Designing a minibinder for a DUF4252 domain

The chemical problem at this site is to cover a broad greasy surface while accommodating the charges around it. The target, a DUF4252 domain-containing protein from Bacteroidaceae, presents aliphatic side chains on its strands and helices, bordered by methionine-bearing loops and acidic residues. The binder is a three-helix minibinder of 63 residues. All structures and binding outcomes here are predicted by computation, and none is measured.

Target sequence: MKRMYILGALLWLCSFVTYAQENLFDRFSEMEGVTSVYVSKAMFSMMSDIKVDGLQLEGIGQKLESLQVLNSEKASVIQKLREAVTGFTPKHGYESLVRVRDDGEKVDILLKKHSNSINEFVVLADEPKEFTLIVITGRMSLQDIQDIIGEKKHK

Starting binder sequence: SSEIRSLIRLLREVIRDYPGNPKVVAHATILVVTAIISDPNGDPDVEELREALKDLIREAKNN

Computed backbone of the complex, before any changes:
Amino acid sequence: MKRMYILGALLWLCSFVTYAQENLFDRFSEMEGVTSVYVSKAMFSMMSDIKVDGLQLEGIGQKLESLQVLNSEKASVIQKLREAVTGFTPKHGYESLVRVRDDGEKVDILLKKHSNSINEFVVLADEPKEFTLIVITGRMSLQDIQDIIGEKKHK
Amino acid sequence: SSEIRSLIRLLREVIRDYPGNPKVVAHATILVVTAIISDPNGDPDVEELREALKDLIREAKNN
């Protein structure tokens, strides 16, 4: 009986994290003054069709599940986005990879590792007149990123 | 640093100019994020990335 309560509590906590993230994109994607882009798993499997300057992202595209972009230059929307993104913290499992603070501009790149080698990369770019949120989910690891750059340097 | 800010501004230009082309947005996003993560303490080569983004946009227009 005690084991069922522990399992129930863990599932409930995981549901909160998932719900908050999904709700954030759905909440803002239809809002006036927001540019939103969603890239599905099916679209990523087709990314090998684009080749740029000797870079082929073919292997990365097969590892990705989704990409979500929210961008706004509207002051009232920026204010709401700033309040909505306060949940990307170490308490919720987000590790800071990059943190830039310069003249009122903020750039954060965060990583949350999920089960089964699923990674979540979050990009927050916050400046006075523009706010950008990007969430990338999939099996792309930090090692995969290093391999892309290493391949480019040798070619 | 100013180089990372430049890369973010380039990415924002793609997002604003090509929101109806998710492949271009995805490639530009992965390229910029990869460059920043791979050299977080250094200065990524913004000019090389700018040229790569121009080629990406040209490739997307030709398809």

The binder's first helix lies on the target's strands and reaches their acidic edge, its second covers most of the hydrophobic surface, and its third sits near the loop around target D53. Each candidate makes two replacements in the current lead, which is initially the starting binder.

According to the prediction, T34I with N41Q leaves the binder no better or worse at holding the target. Binder T34 rests against target I145, I148 and I149, whereas isoleucine, although greasier, keeps only I145. Binder position 41 makes no lasting contact with either side chain. Neither replacement is kept.

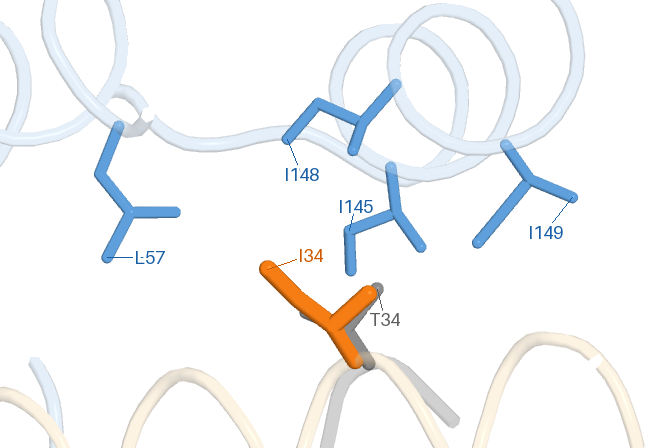
T34I beside target I145, I148 and I149, with the old side chain gray, the new one orange and target residues blue. Here and below, any dashes link polar atoms that lie close in one sampled model; the text goes by what most predictions agree on, which may be fewer bonds.

Should N41Q and D43N be adopted, the target is expected to be held about as tightly as before. Neither position engages the target steadily before or after, which probably explains why a longer amide and a lost charge pass unnoticed. The starting binder remains the current lead.

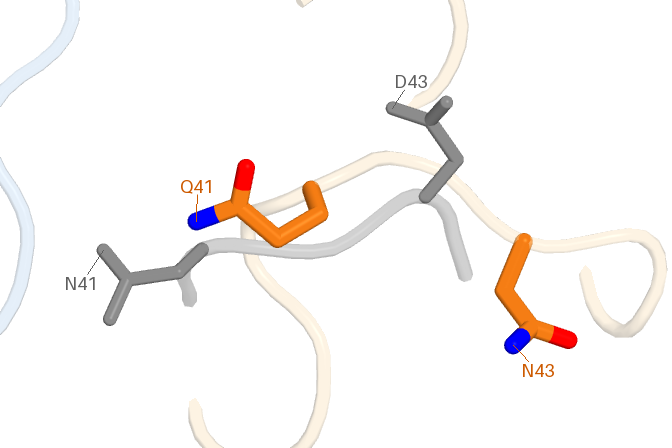
N41Q and D43N, with no target residue close enough to draw.

In the variant carrying I8M and L11Y, the modelled interaction is preserved. Binder position 8 shifts from target V107 to A125, and tyrosine settles against target I134, which leucine only grazes. Elsewhere the binder's N-terminus gains backbone hydrogen bonds to target D102, while binder R12 loses its bond to the target E130 backbone. The changes may offset one another, and the pair is dropped.

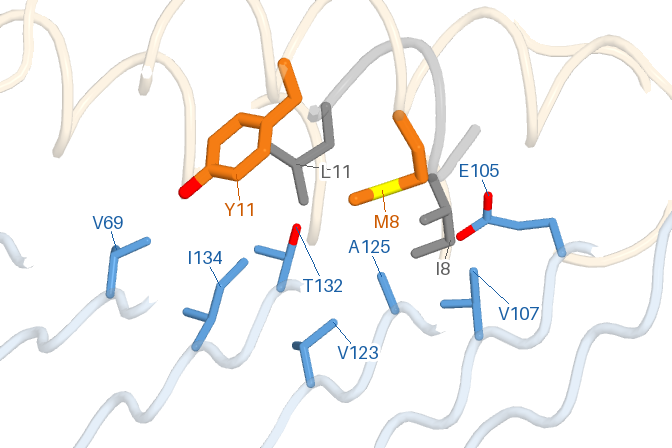
I8M and L11Y near target V107, A125 and I134.

With K23E and D45S, the binder is predicted to bind more tightly. The lysine lies against target M43 and I50; glutamate instead rests on target M47 and hydrogen-bonds to the backbone and side chain of target S48. Binder D45 has no stable partner, but serine sits against target I149, plausibly because a small neutral group is easier than a carboxylate to place beside a hydrocarbon. Either replacement could be responsible, and both enter the current lead.

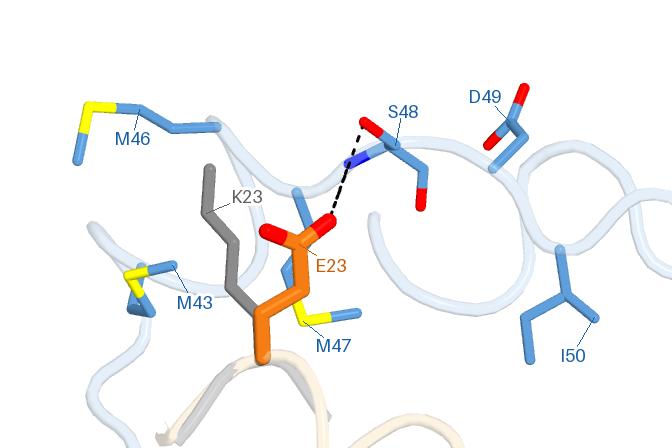
K23E beside target M43, M47, S48 and I50.

Introducing P40A and E48Q raises the computed affinity. Alanine touches target V98, which proline does not steadily reach. Binder E48 only brushes the target around D53 and K153, whereas glutamine hydrogen-bonds to the D53 backbone. An amide can donate that bond and brings no negative charge toward the aspartate, a reasonable explanation, though its share cannot be separated from alanine's. Both are carried forward, so the current lead now holds E23, A40, S45 and Q48.

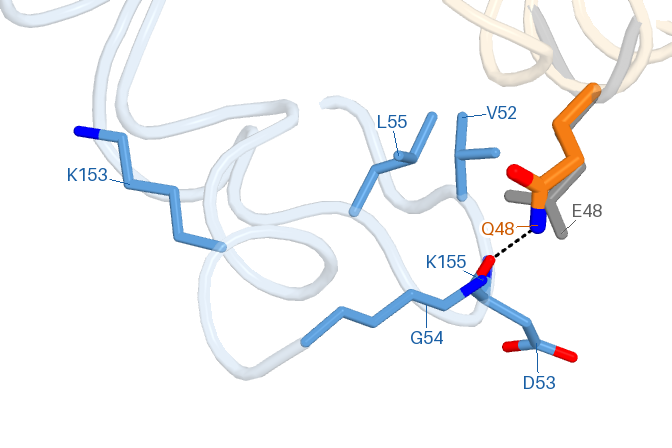
E48Q near target V52, D53, L55 and K153.

The pair S38A and N41Q seems not to matter for predicted binding. Alanine sits more firmly against target I149 than serine does, and glutamine now finds a hydrogen bond to target Q146. However, binder S45 leaves I149, and binder T34 trades target I148 for I149. Contact seems merely redistributed along this target helix, and the current lead stands.

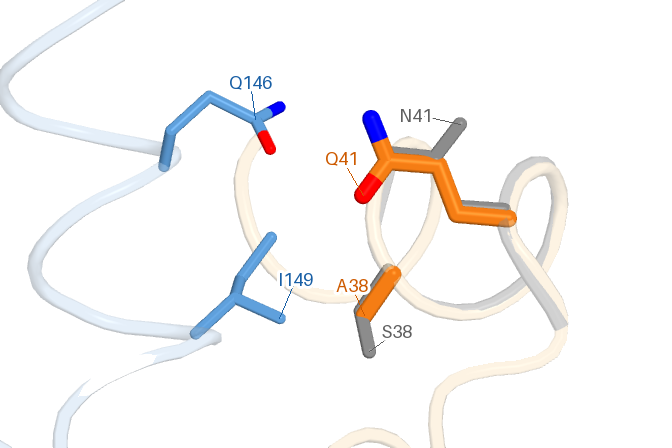
N41Q and S38A beside target Q146 and I149.

The prediction for T34I with D43N is an essentially unchanged hold on the target. Isoleucine adds target I145 to the threonine's contact with I148, and asparagine lies against target I149 just as aspartate does. Binder I30 meanwhile loses target I60. Extra hydrophobicity at position 34 again shows no net benefit, and neither replacement is retained.

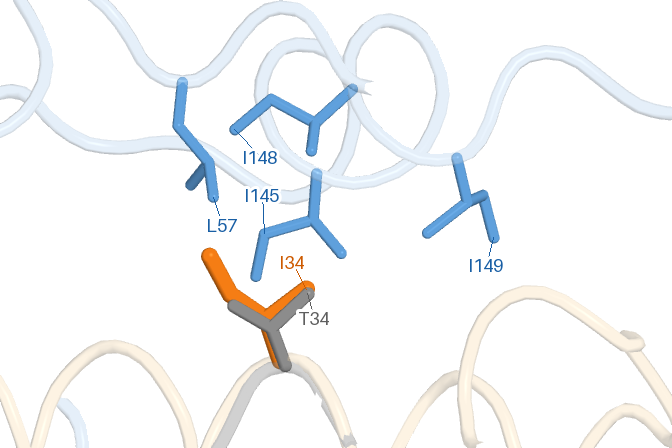
T34I among target L57, I145, I148 and I149.

If R12N and A26Y go in, the computed grip stays about the same. Binder R12 forms salt bridges with target E127 and E130 and hydrogen bonds to target T132 and the backbone of A125 and E130. Asparagine keeps only the T132 bond and contact with E130. Tyrosine extends the alanine's contacts with target F44 and M47 to I50 and L64, and bonds to the target G61 backbone. It may be compensating, or the salt bridges may be dispensable. The pair is set aside.

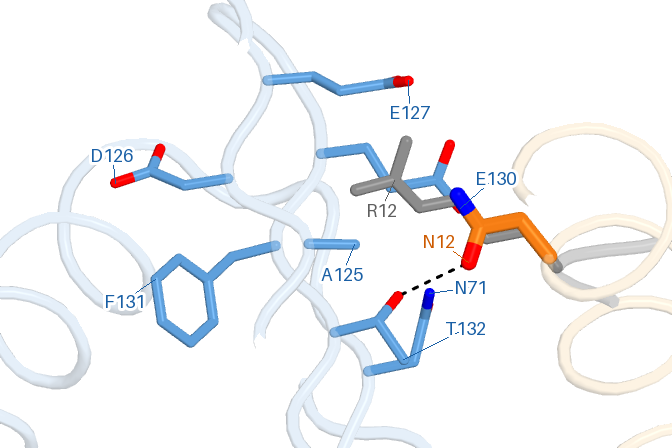
R12N facing target A125, E127, E130 and T132.

In the R12Y and A40E variant, the modelled interaction is weakened. Tyrosine lies along target A125, E127 and E130 and hydrogen-bonds to E127, but gives up the arginine's salt bridges, backbone bonds and T132 bond. Glutamate touches target V98 as alanine does, placing a charge against a nonpolar side chain. Either could be costly, and new salt bridges from binder R9 and R16 do not rescue the candidate, which is discarded.

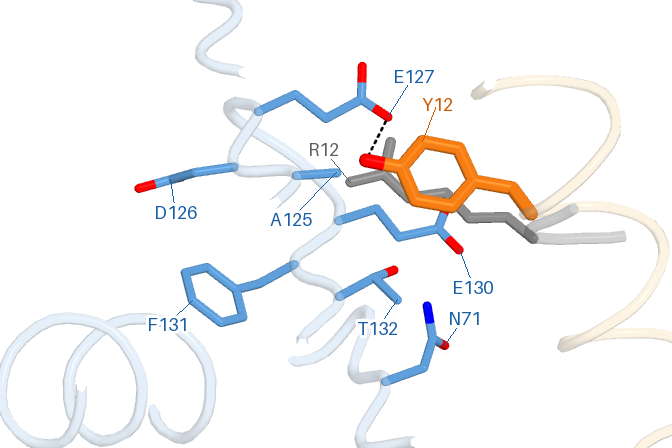
R12Y near target A125, E127, E130 and T132.

As for S1N with R5S, predicted binding matches the current lead. Binder position 1 loses its backbone bond to target D102, and position 5 exchanges salt bridges with target D102 and E105 for a hydrogen bond to E105. These peripheral pairings probably contribute little because water competes for them. The current lead is unchanged.

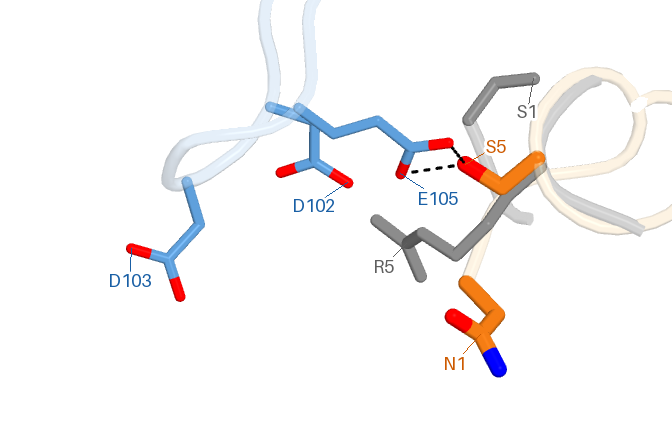
R5S and S1N near target D102, D103 and E105.

Introducing R12Q and S45A maintains the computed affinity. Glutamine cannot form the arginine's salt bridges, but it hydrogen-bonds to target E127 and T132 and still touches E130. Alanine takes over the serine's contact with target I149. The result suggests that binder position 12 can do without its charge and position 45 without its hydroxyl. Neither replacement is adopted.

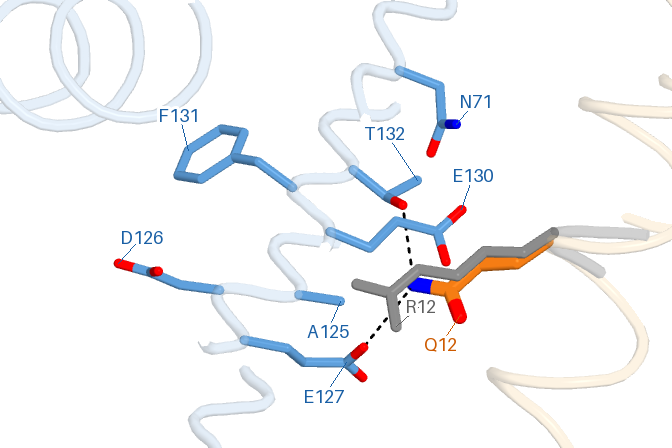
R12Q beside target E127, E130 and T132.

Together, L31K and D43E seem to hurt predicted binding severely. Binder L31 rests on target I50, while lysine moves to target V52. Glutamate loses the aspartate's contact with target I149, and binder E23 loses its bonds to target S48. A charge pushed against a greasy loop is the likelier cause, given that position 43 tolerates asparagine, but neither replacement is tested alone. The candidate is rejected.

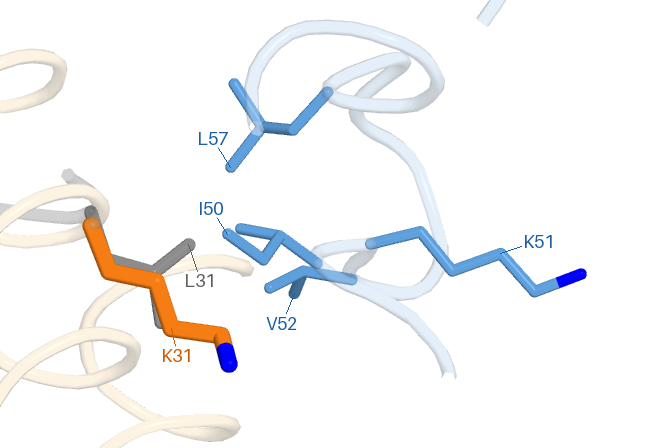
L31K near target I50, V52 and L57.

By the prediction, I4V with R16T holds the target about as well as the current lead. Valine keeps the isoleucine's contacts with target V100 and V107. Threonine forfeits the salt bridge to target E130 and only skims its surroundings, so this edge charge also appears expendable. Neither change goes forward.

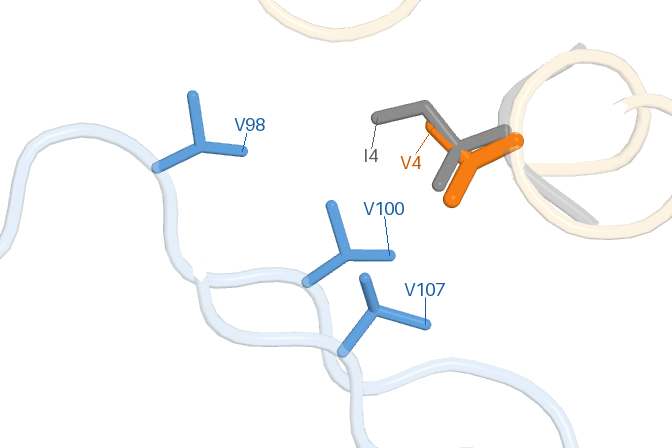
I4V against target V98, V100 and V107.

Should I30V and S38L be adopted, the hold is expected to be about equal. The shorter valine retains target I50 but no longer reaches target I60 or L64. Leucine gains firmer contact with target I149, while binder S45 loses that residue and binder T34 loses target I148. The contacts do not explain why these losses cost so little. The current lead stays.

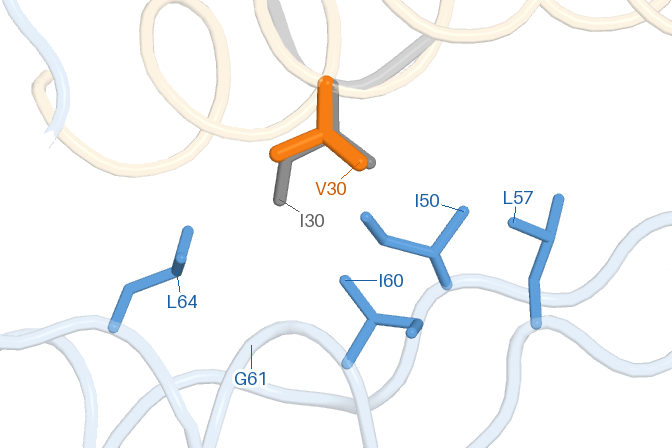
I30V near target I50, I60 and L64.

With H27Q and P44D, the modelled interaction is maintained. Glutamine reproduces the histidine's contacts with target M47 and I50 and its bond to the target S48 backbone, so the ring seems unnecessary. Aspartate only just reaches target K152, from a position where proline has no steady contact. The pair is not kept.

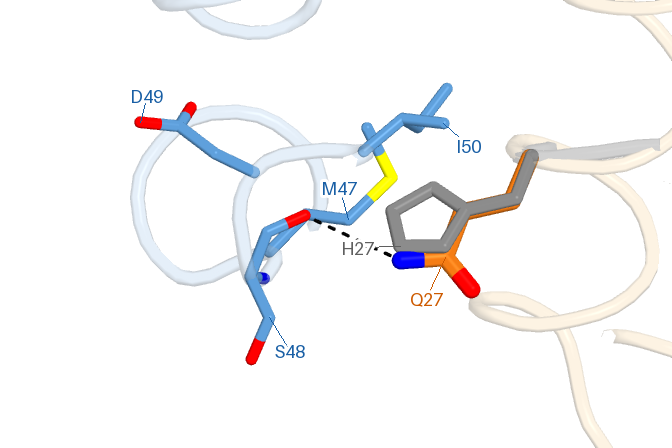
H27Q beside target M47, S48 and I50.

Combining E23A with H27Q gives predicted binding much like the current lead's. Glutamine again stands in for histidine, while alanine keeps target M47 but loses the glutamate's hydrogen bonds to target S48. Those bonds therefore look optional, and any benefit from K23E may owe more to removing lysine. The current lead remains in place.

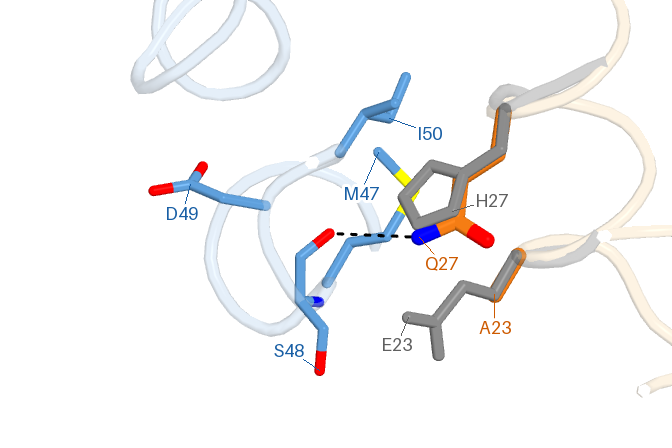
H27Q and E23A along target M47, S48 and I50.

Introducing E23Y and A52F lowers the computed affinity. Tyrosine abandons target M47 and S48 for M43 and I50, the residues that the original lysine touches, and binder I30 loses I50. Phenylalanine contacts target V52, as alanine already does. Since alanine is tolerated at position 23, crowding by one or both rings is a better guess than lost hydrogen bonds. Both are discarded.

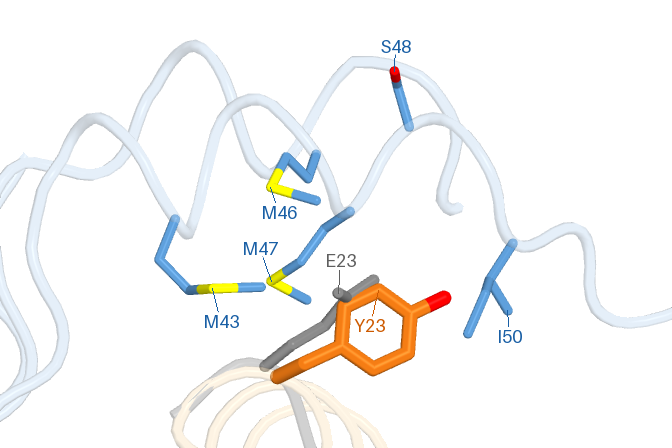
E23Y near target M43, M47, S48 and I50.

The pairing of P22W and T34F appears to make little difference to predicted binding. Tryptophan extends the proline's contact with target M43 to V39 and M47. Phenylalanine spreads from target I148 to L57, I60, M140, I145 and I149. Binder A26 loses target M47, and binder Q48 loses its bond to the target D53 backbone, which may offset the added coverage. Neither ring is carried forward.

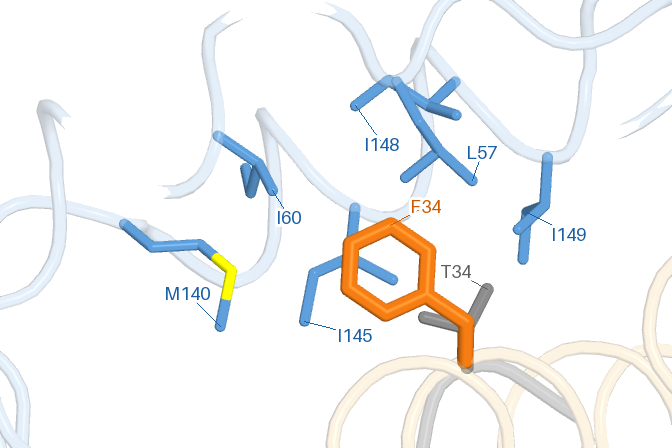
T34F among target L57, I60, M140, I145, I148 and I149.

According to the prediction, R12K with P44I makes the binder worse at holding the target. Lysine keeps the salt bridge to target E127 and the backbone bonds to A125 and E130, but loses the E130 salt bridge and the bond to target T132. Isoleucine adds contact with target I149, which proline lacks. At binder position 12, both weaker candidates lack the T132 bond and both neutral ones retain it. This hints that the bond matters more than charge, although each comes with a second replacement. The pair is rejected.

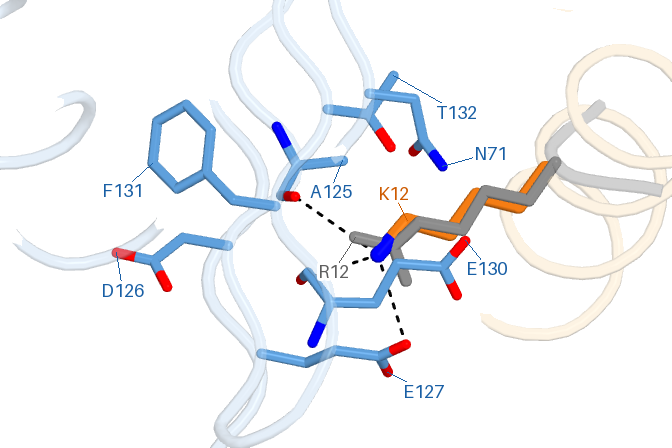
R12K facing target A125, E127, E130 and T132.

The best design overall carries K23E, P40A, D45S and E48Q. It is predicted to bind far better than the starting binder, with a confidently modelled interface.

Final binder sequence: SSEIRSLIRLLREVIRDYPGNPEVVAHATILVVTAIISDANGDPSVEQLREALKDLIREAKNN

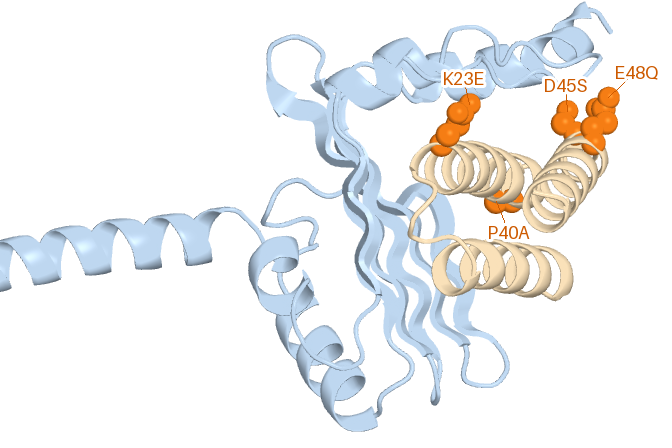
The final complex, with the target pale blue, the binder pale orange and side chains that differ from the start as orange spheres.

The predictions favor a continuous, largely nonpolar face. Binder I4, I8, L11, I15, V25, T29 and I36 cover the target's strands, while binder A26, I30, L31, T34 and I37 meet its helices and the loop around target M47 and I50. Several of these positions accept a change of size, but added bulk brings no predicted gain.

Around that face, the predictions favor a side chain at binder position 12 that can hydrogen-bond to target T132, such as arginine, glutamine or asparagine. They favor glutamate or alanine at binder position 23, histidine or glutamine at 27, alanine at 40, a small neutral residue at 45 and glutamine at 48 beside target D53. The salt bridges from binder positions 5 and 16 appear optional. With the caution that all changes come in pairs, the things to avoid are charge against hydrophobic residues at binder positions 31 and 40, aromatic bulk at 23 and 52, and replacements at 12 that give up target T132.